The binder covers a mostly helical surface of the target, an ArnR1-like winged helix-turn-helix domain-containing protein from Spirosoma. On this surface, hydrophobic side chains lie between charged ones. The binder is a nanobody, numbered sequentially along its chain rather than by an antibody scheme. All structures and outcomes here come from computation, and none has been measured.

Target sequence: MIITFAQYCILTATYNGATASEVQCKTTLNPLMINFYLNELLKSGFVMIVEQKNTEPLRYEVSELGLIYIEDYERANPELVIRRATYEAGKQ

Starting nanobody: EVQLQASGGGLVQPGGSLRLSCAASGIIVSTVIMSWYRQAPGKQREVVATILRNGGTHYQDSVEGRFTISRDMAKNTVYLQMNSLKPEDTAVYFCNALSVDGGATSYWGQGTQVTVSS

A model of the two together, with the target as the first chain:
């Protein structure tokens, strides 16, 4: 499966966990598009919901599968290869 | 140093089966994300099957139900069992290891040719 630029931006915005609002702040996409794409990415397994309390907004994190598709997108679009060294593996 | 050695390709009739192997050294296959990719002539390389560090698997829609990715921890090897092969599965197949520690790094094996022809 080939991901779109909008999906790529959303996946990278969730590297270390993000709410839909945080994704909105990190991208230029409107909130309805963000929620739509987060739901589609969740169904596809490219993001996952991290454990959270009942009263807090859902927090999304790119999955290992999502990381594969980020890598594929960047390889197919070499003009975007400026952030490789900045990815933080902050999860255990 | 990380090395991935893919093997098991060949010529097979439609409906046939092949099993590809990717032997890894320099990494432990359960500590990285392992994938099989394929590249048909004139097309972009595409991911076909992935096995995650926790053992979860994911497949491209066109191969789901026909292909199975697995790993053998004792041999440090990842397999792709390909059943019900079709001419559109003809491609060079590559194994990939994606390390997510210290910035994502991909390691690639050499390709192995799979040809499905009547």
């Amino acid at each position: 499966m080939i991901i779109t630029f909008a999906q790529y931006c959303i996946l990278t915005a969730t590297y270390n966990g993000a709410t839909a609002s945080e994704v909105q702040c990190k991208t230029t996409l409107n909130p309805l598009m963000i929620n739509f794409y987060l739901n589609e990415l969740l169904k596809s397994g490219f993001v996952m919901i991290v454990e959270q309390k009942n009263t807090e907004p859902l927090r999304y994190e790119v999955s290992e599968l999502g990381l594969i598709y980020i890598e594929d997108y960047e390889r197919a679009n070499p003009e975007l290869v400026i952030r490789r060294a900045t990815y933080e593996a902050g999860k255990q | 140093e990380v090395q991935l050695q893919a093997s098991g390709g060949g010529l097979v009739q439609p409906g046939g089966s092949l099993r590809l192997s990717c032997a890894a050294s320099g990494i432990i296959v359960s500590t990285v994300i392992m994938s099989w990719y394929r590249q048909a002539p004139g097309k972009q390389r595409e991911v076909v099957a992935t096995i995650l560090r926790n053992g979860g698997t994911h497949y491209q829609d066109s191969v789901e139900g026909r292909f199975t990715i697995s790993r053998d921890m004792a041999k440090n090897t990842v397999y792709l069992q390909m059943n019900s092969l079709k001419p559109e599965d003809t491609a060079v197949y590559f194994c990939n290891a994606l390390s997510v520690d210290g910035g994502a790094t991909s390691y690639w094996g050499q390709g192995t040719q799979v040809t499905v022809s009547s």

At the start, the nanobody's CDR1 and CDR2 loops meet target residues E64, L65 and I68, and CDR3 meets L67 and I68. Its framework rests against the target's I68, Y69, D72 and R75. Each step edits the best design so far and is compared with it.

## Step 1: Positions 52 and 98

Q: Binder L52 in CDR2 packs against target E64 and L65, and binder L98 in CDR3 against L67 and I68. What do L52H and L98M do together?

A: Predicted affinity is lower, and the starting design stays. The variant has no reliable pose, so its contacts are unknown. A polar ring or a more flexible chain may fit less well than leucine, but the two effects cannot be separated.

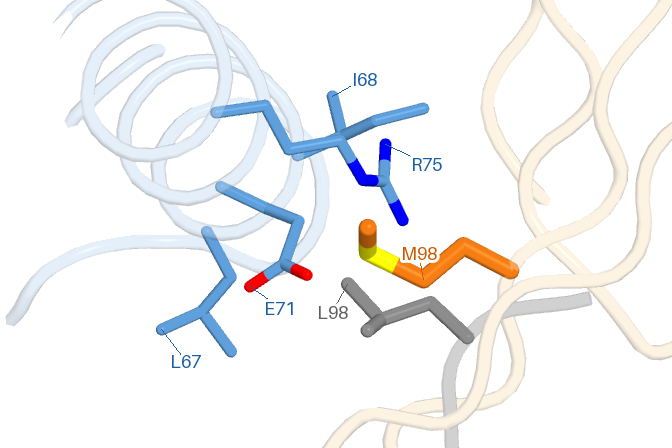
L98M is shown with target L67, I68, E71 and R75, with the old side chain in gray, the new one in orange and target residues in blue. Here and below, any dashes link polar atoms that lie close in one sampled model; the text follows the consensus of the predictions, so the two can differ.

## Step 2: Position 53

Q: Binder R53 in CDR2 packs on target E64, forms a salt bridge with it and also makes a backbone hydrogen bond to it. How does R53S fare?

A: It is predicted to be harmful and is dropped. No dependable pose emerges. Serine is short and uncharged, so losing the salt bridge and the packing is the likely cost.

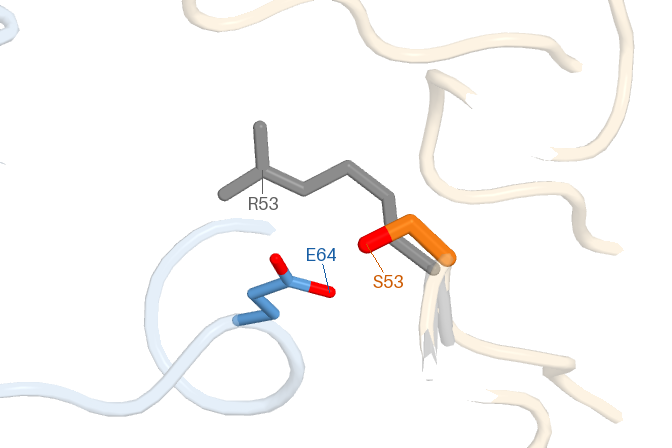
R53S is laid onto the earlier design's pose beside target E64.

## Step 3: Positions 98 and 103

Q: In CDR3, L98 lies against target L67 and I68, while G103 only grazes target Y87. What follows from L98V with G103N?

A: The pair comes out behind in the prediction and is set aside, with its placement uncertain. Valine may be too short to reach the hydrophobic patch, or the loop may need glycine's flexibility.

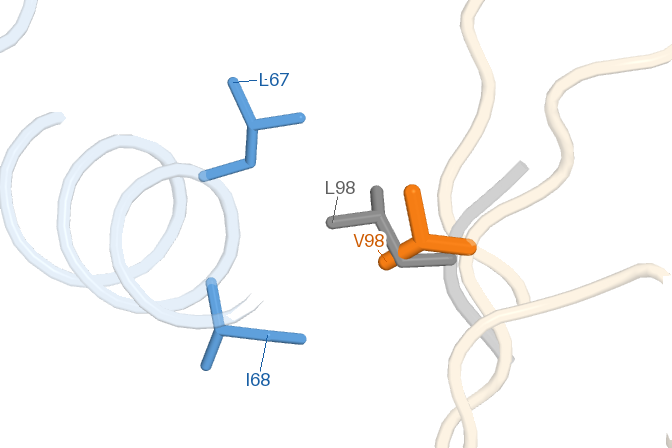
L98V is overlaid on the earlier pose with target L67 and I68.

## Step 4: Position 52

Q: What if L52, the binder's contact with target E64 and L65, is changed alone by L52Y?

A: Predicted affinity falls, so leucine stays. The pose is unresolved, but together with step 1 this suggests that a ring fits poorly here.

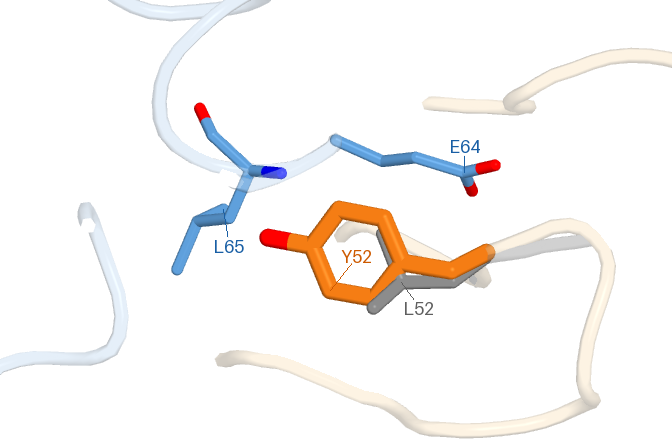
L52Y is placed on the earlier pose beside target E64 and L65.

## Step 5: Positions 31 and 100

Q: T31 in CDR1 has no lasting target contact, and V100 in CDR3 brushes target L67, Y87 and A89. What comes of T31A with V100I?

A: The pair is predicted to be about neutral and is not adopted. Modest changes at the edge of an interface may matter little, though the lack of a trustworthy pose leaves that reading tentative.

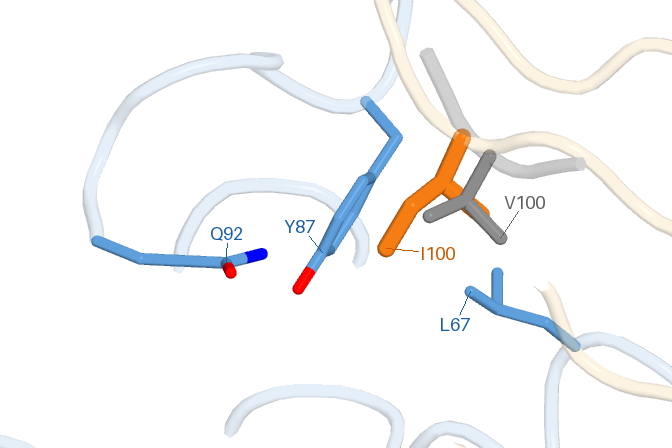
V100I is shown with target L67, Y87 and Q92.

## Step 6: Positions 53 and 98

Q: Binder R53 pairs with target E64, and binder L98 contacts L67 and I68. How does R53S do when combined with L98Y?

A: This variant comes out behind in the prediction, has no settled pose and is discarded. R53S was already unfavorable alone, so we learn only that tyrosine at 98 does not rescue it.

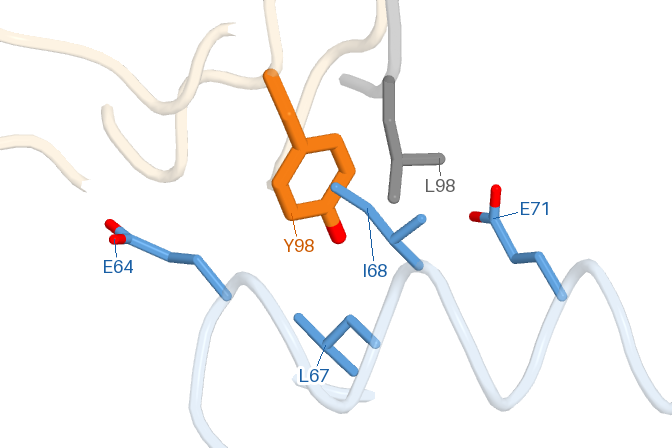
L98Y is shown with target E64, L67, I68 and E71.

## Step 7: Position 104

Q: A104 in CDR3 makes only glancing contact with target Y87. What does A104L do?

A: Predicted affinity is much higher, and this becomes the best design so far. L104 packs against target L67, I70, E71 and R84. Leucine probably fills space that alanine left empty, burying itself against two hydrophobic residues and the carbon stems of two charged ones.

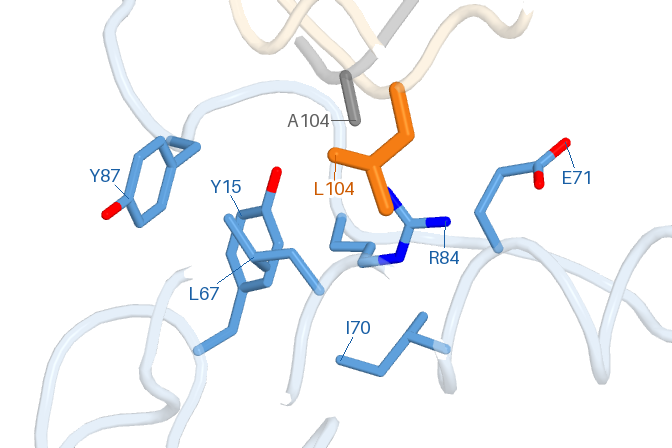
A104L is shown with target Y15, L67, I70, E71, R84 and Y87.

## Step 8: Positions 101 and 104

Q: In CDR3, D101 has no stable target contact, and L104 sits against target L67, I70, E71 and R84. What is the effect of D101Y with L104V?

A: The edits are predicted to be harmful and are not kept. Y101 finds no steady partner, V104 packs only on target Y87, and the hydrogen bond from binder S106 to target E71 disappears. Valine seems too short for leucine's site, although D101Y may contribute.

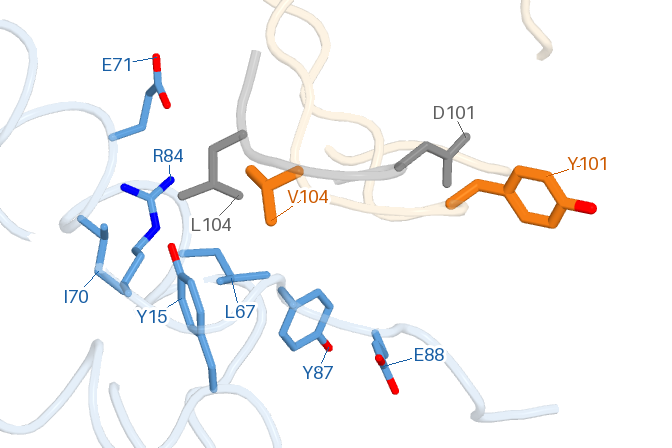
L104V and D101Y are shown with target Y15, L67, I70, E71, R84, Y87 and E88.

## Step 9: Position 106

Q: S106 in CDR3 hydrogen-bonds to target E71. What happens with S106N?

A: Predicted affinity is lower, so serine remains. N106 still bonds to E71 and binder H58 gains contact with target Y69, but binder L104 loses target I70. The larger side chain may preserve the bond at the price of shifting the loop.

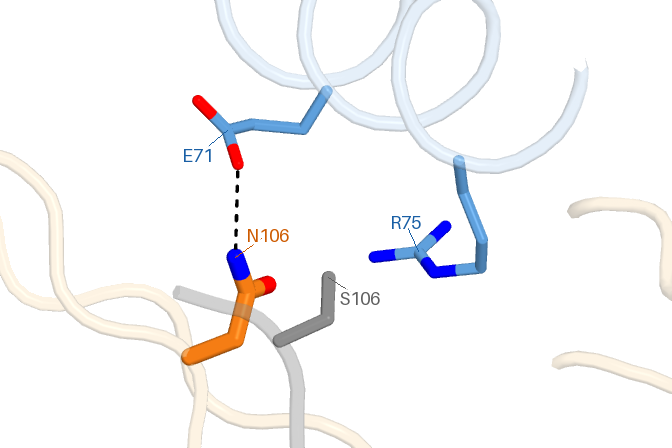
S106N is shown with target E71 and R75.

## Step 10: Positions 53 and 106

Q: The binder's R53 and S106 engage the target's E64 and E71, respectively. Where do R53Y and S106Y leave the design?

A: It comes out far behind in the prediction, and both edits are dropped. No convincing pose is found. Tyrosine cannot replace arginine's charge and is much bulkier than serine, so both glutamate contacts may suffer.

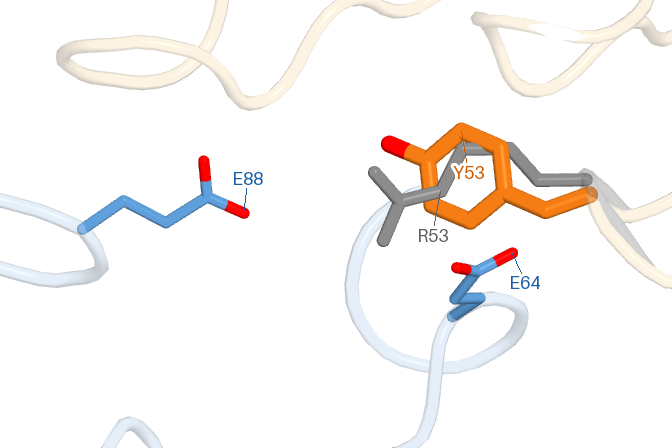
R53Y is superimposed on the earlier pose with target E64 and E88.

## Step 11: Positions 52 and 102

Q: L52 in CDR2 now packs on target E64, while G102 in CDR3 has no persistent contact. What do L52V and G102N bring?

A: The pair is predicted to be helpful, and both edits carry forward. V52 still packs on E64, N102 has no steady partner, and framework Y37 regains the packing on target D72 that it had at the start. A compact side chain at 52 may let the binder seat better, consistent with the ring variants, but the contacts do not show which edit is responsible.

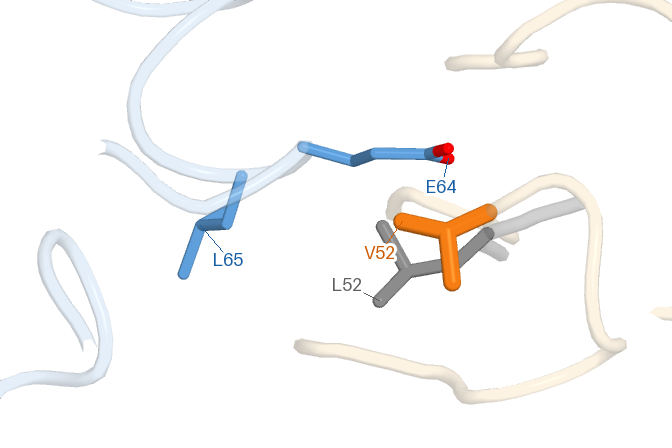
L52V is shown with target E64 and L65.

## Step 12: Positions 31 and 104

Q: T31 in CDR1 still lacks a regular partner, and L104 in CDR3 contacts target L67, I70 and E71. How do T31A and L104R fare?

A: Predicted affinity drops, and neither is retained. A31 makes no steady contact. R104 packs on target E71 and forms salt bridges with E71 and E74, but it gives up L67 and I70 and approaches the like-charged R84. Binder S106 also loses its bond to E71. The new charge pairs apparently cannot repay these costs.

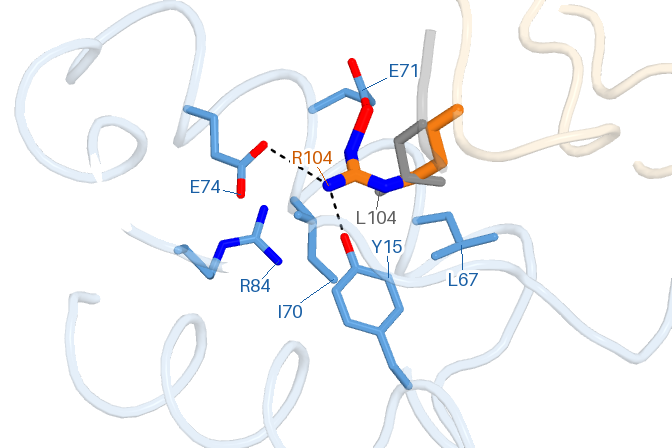
L104R is shown with target Y15, L67, I70, E71, E74 and R84.

## Step 13: Positions 33 and 35

Q: In CDR1, I33 packs on target E64 and I68, and S35 hardly reaches I68. What results from I33L with S35V?

A: The design comes out ahead in the prediction and becomes the best design so far. L33 keeps both contacts, and V35 now packs on I68. Target L67 trades binder L98 for binder V100 as a partner. Replacing a hydroxyl with a hydrophobic group beside I68 plausibly helps, though neither edit is tested alone.

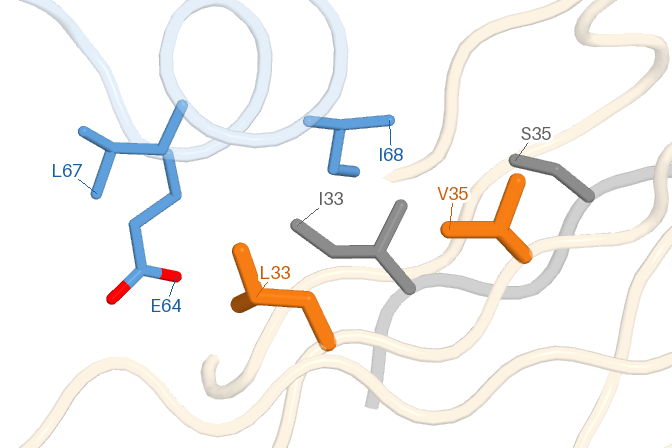
I33L and S35V are shown with target E64, L67 and I68.

## Step 14: Positions 98 and 100

Q: In CDR3, L98 now lies against target I68 and E71, and V100 against L67. What about L98R with V100Y?

A: Predicted affinity is much lower, so the pair is rejected. There is no reliable pose to inspect. Arginine might pair with E71 but would bring a charge against hydrophobic I68, and tyrosine may crowd L67.

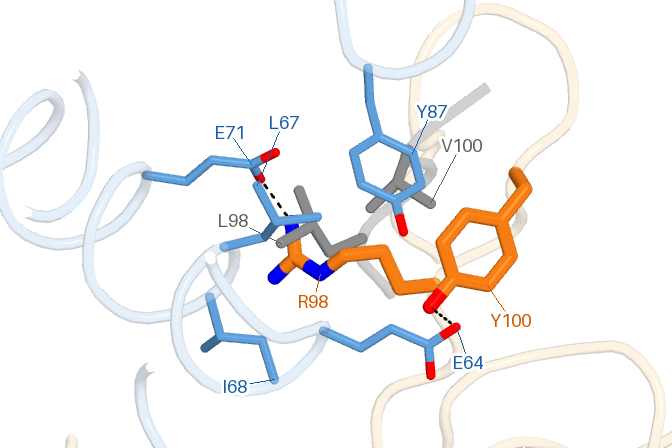
L98R and V100Y are shown with target E64, L67, I68, E71 and Y87.

## Step 15: Positions 98 and 101

Q: Binder L98 contacts target I68 and E71, whereas binder D101 holds no steady contact. What does L98R do alongside D101T?

A: This pair is predicted to be very harmful and is left behind, again without a clear pose. L98R is shared with step 14, which makes a charge beside I68 the likelier cause without proving it.

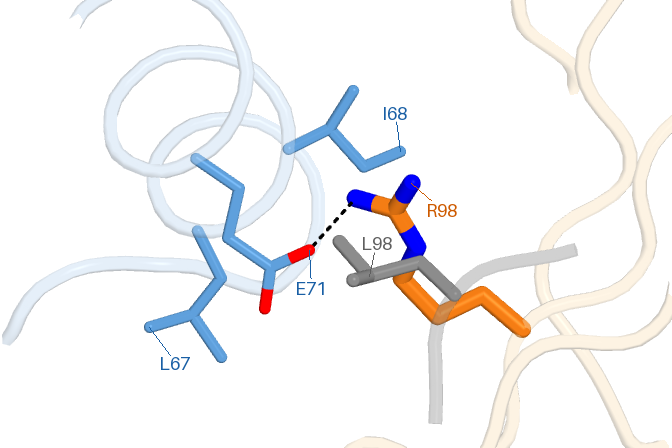
L98R is shown with target L67, I68 and E71.

## Step 16: Positions 33 and 50

Q: L33 in CDR1 touches target E64 and I68, and T50 in CDR2 also packs on I68. What follows from L33Y with T50S?

A: The variant falls far behind in the prediction and is not kept. Its pose is uncertain. Tyrosine may overfill a space that accepts leucine or isoleucine, while serine removes a methyl group that could cover I68.

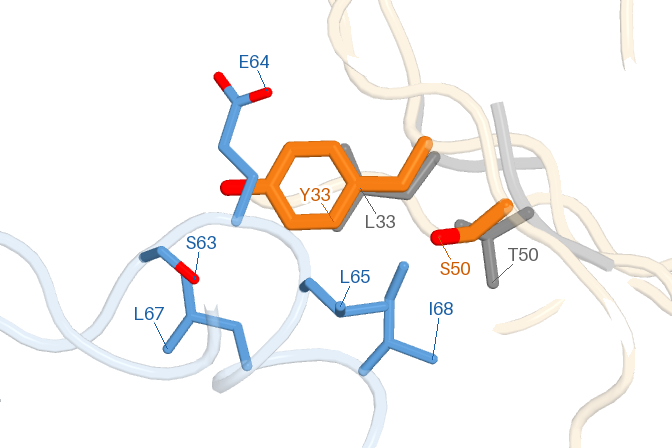
L33Y and T50S are shown with target S63, E64, L65, L67 and I68.

## Step 17: Position 58

Q: H58 in CDR2 rests on target L65. What does H58S change?

A: Predicted affinity is far lower, and histidine stays. S58 still touches L65, but binder Q44 loses target I2 and binder L104 loses target I70. These distant losses suggest that the ring helps set the binder's overall angle, although the local contacts do not explain the size of the drop.

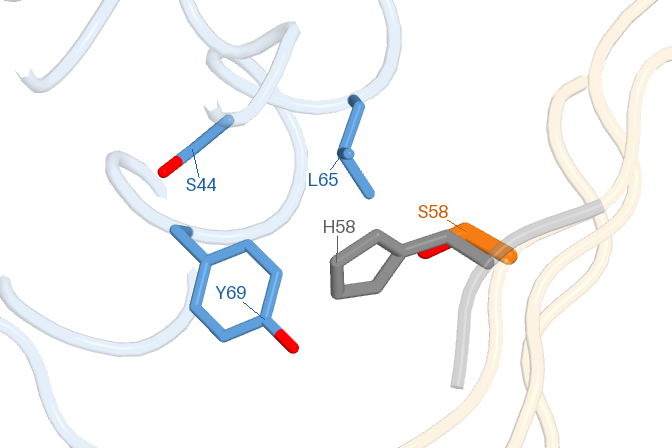
H58S is shown with target S44, L65 and Y69.

## The resulting design

The best design overall comes from step 13 and carries I33L, S35V, L52V, G102N and A104L. Its predicted affinity is much higher than that of the start, and its interface is modelled with confidence.

Final nanobody: EVQLQASGGGLVQPGGSLRLSCAASGIIVSTVLMVWYRQAPGKQREVVATIVRNGGTHYQDSVEGRFTISRDMAKNTVYLQMNSLKPEDTAVYFCNALSVDNGLTSYWGQGTQVTVSS

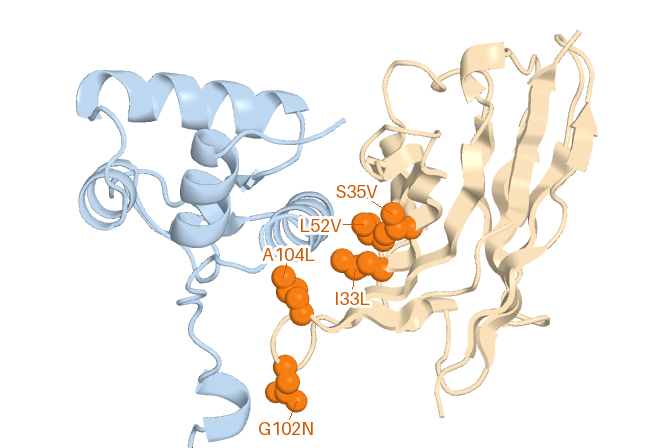
The whole final complex is shown with the target in pale blue, the binder in pale orange and the side chains that differ from the start as orange spheres.

## What this target wants

The predictions favor aliphatic side chains over the target's L67, I68 and I70. The clearest case is leucine at binder position 104, which also reaches target E71 and R84. Binder L33, V35, T50 and L98 surround target I68, and binder V100 covers L67.

Around this core, they favor arginine at binder 53 and a compact hydrophobic residue at 52 for target E64, serine at 106 for target E71, and histidine at 58 over target L65. The framework completes the modelled interface, with binder Y37 and W108 at the target's D72 and R75 patch, binder V47 on target Y69, and binder Q44 and E46 at the target's N-terminus.

The predictions argue against rings at binder 52, serine at 53 or 58, and larger residues at 106. On evidence from paired edits, they also discourage tyrosine at 33, replacing leucine at 98, and valine or arginine at 104. Near this target's hydrophobic patch, a well-fitted nonpolar side chain appears to be worth more than an added salt bridge.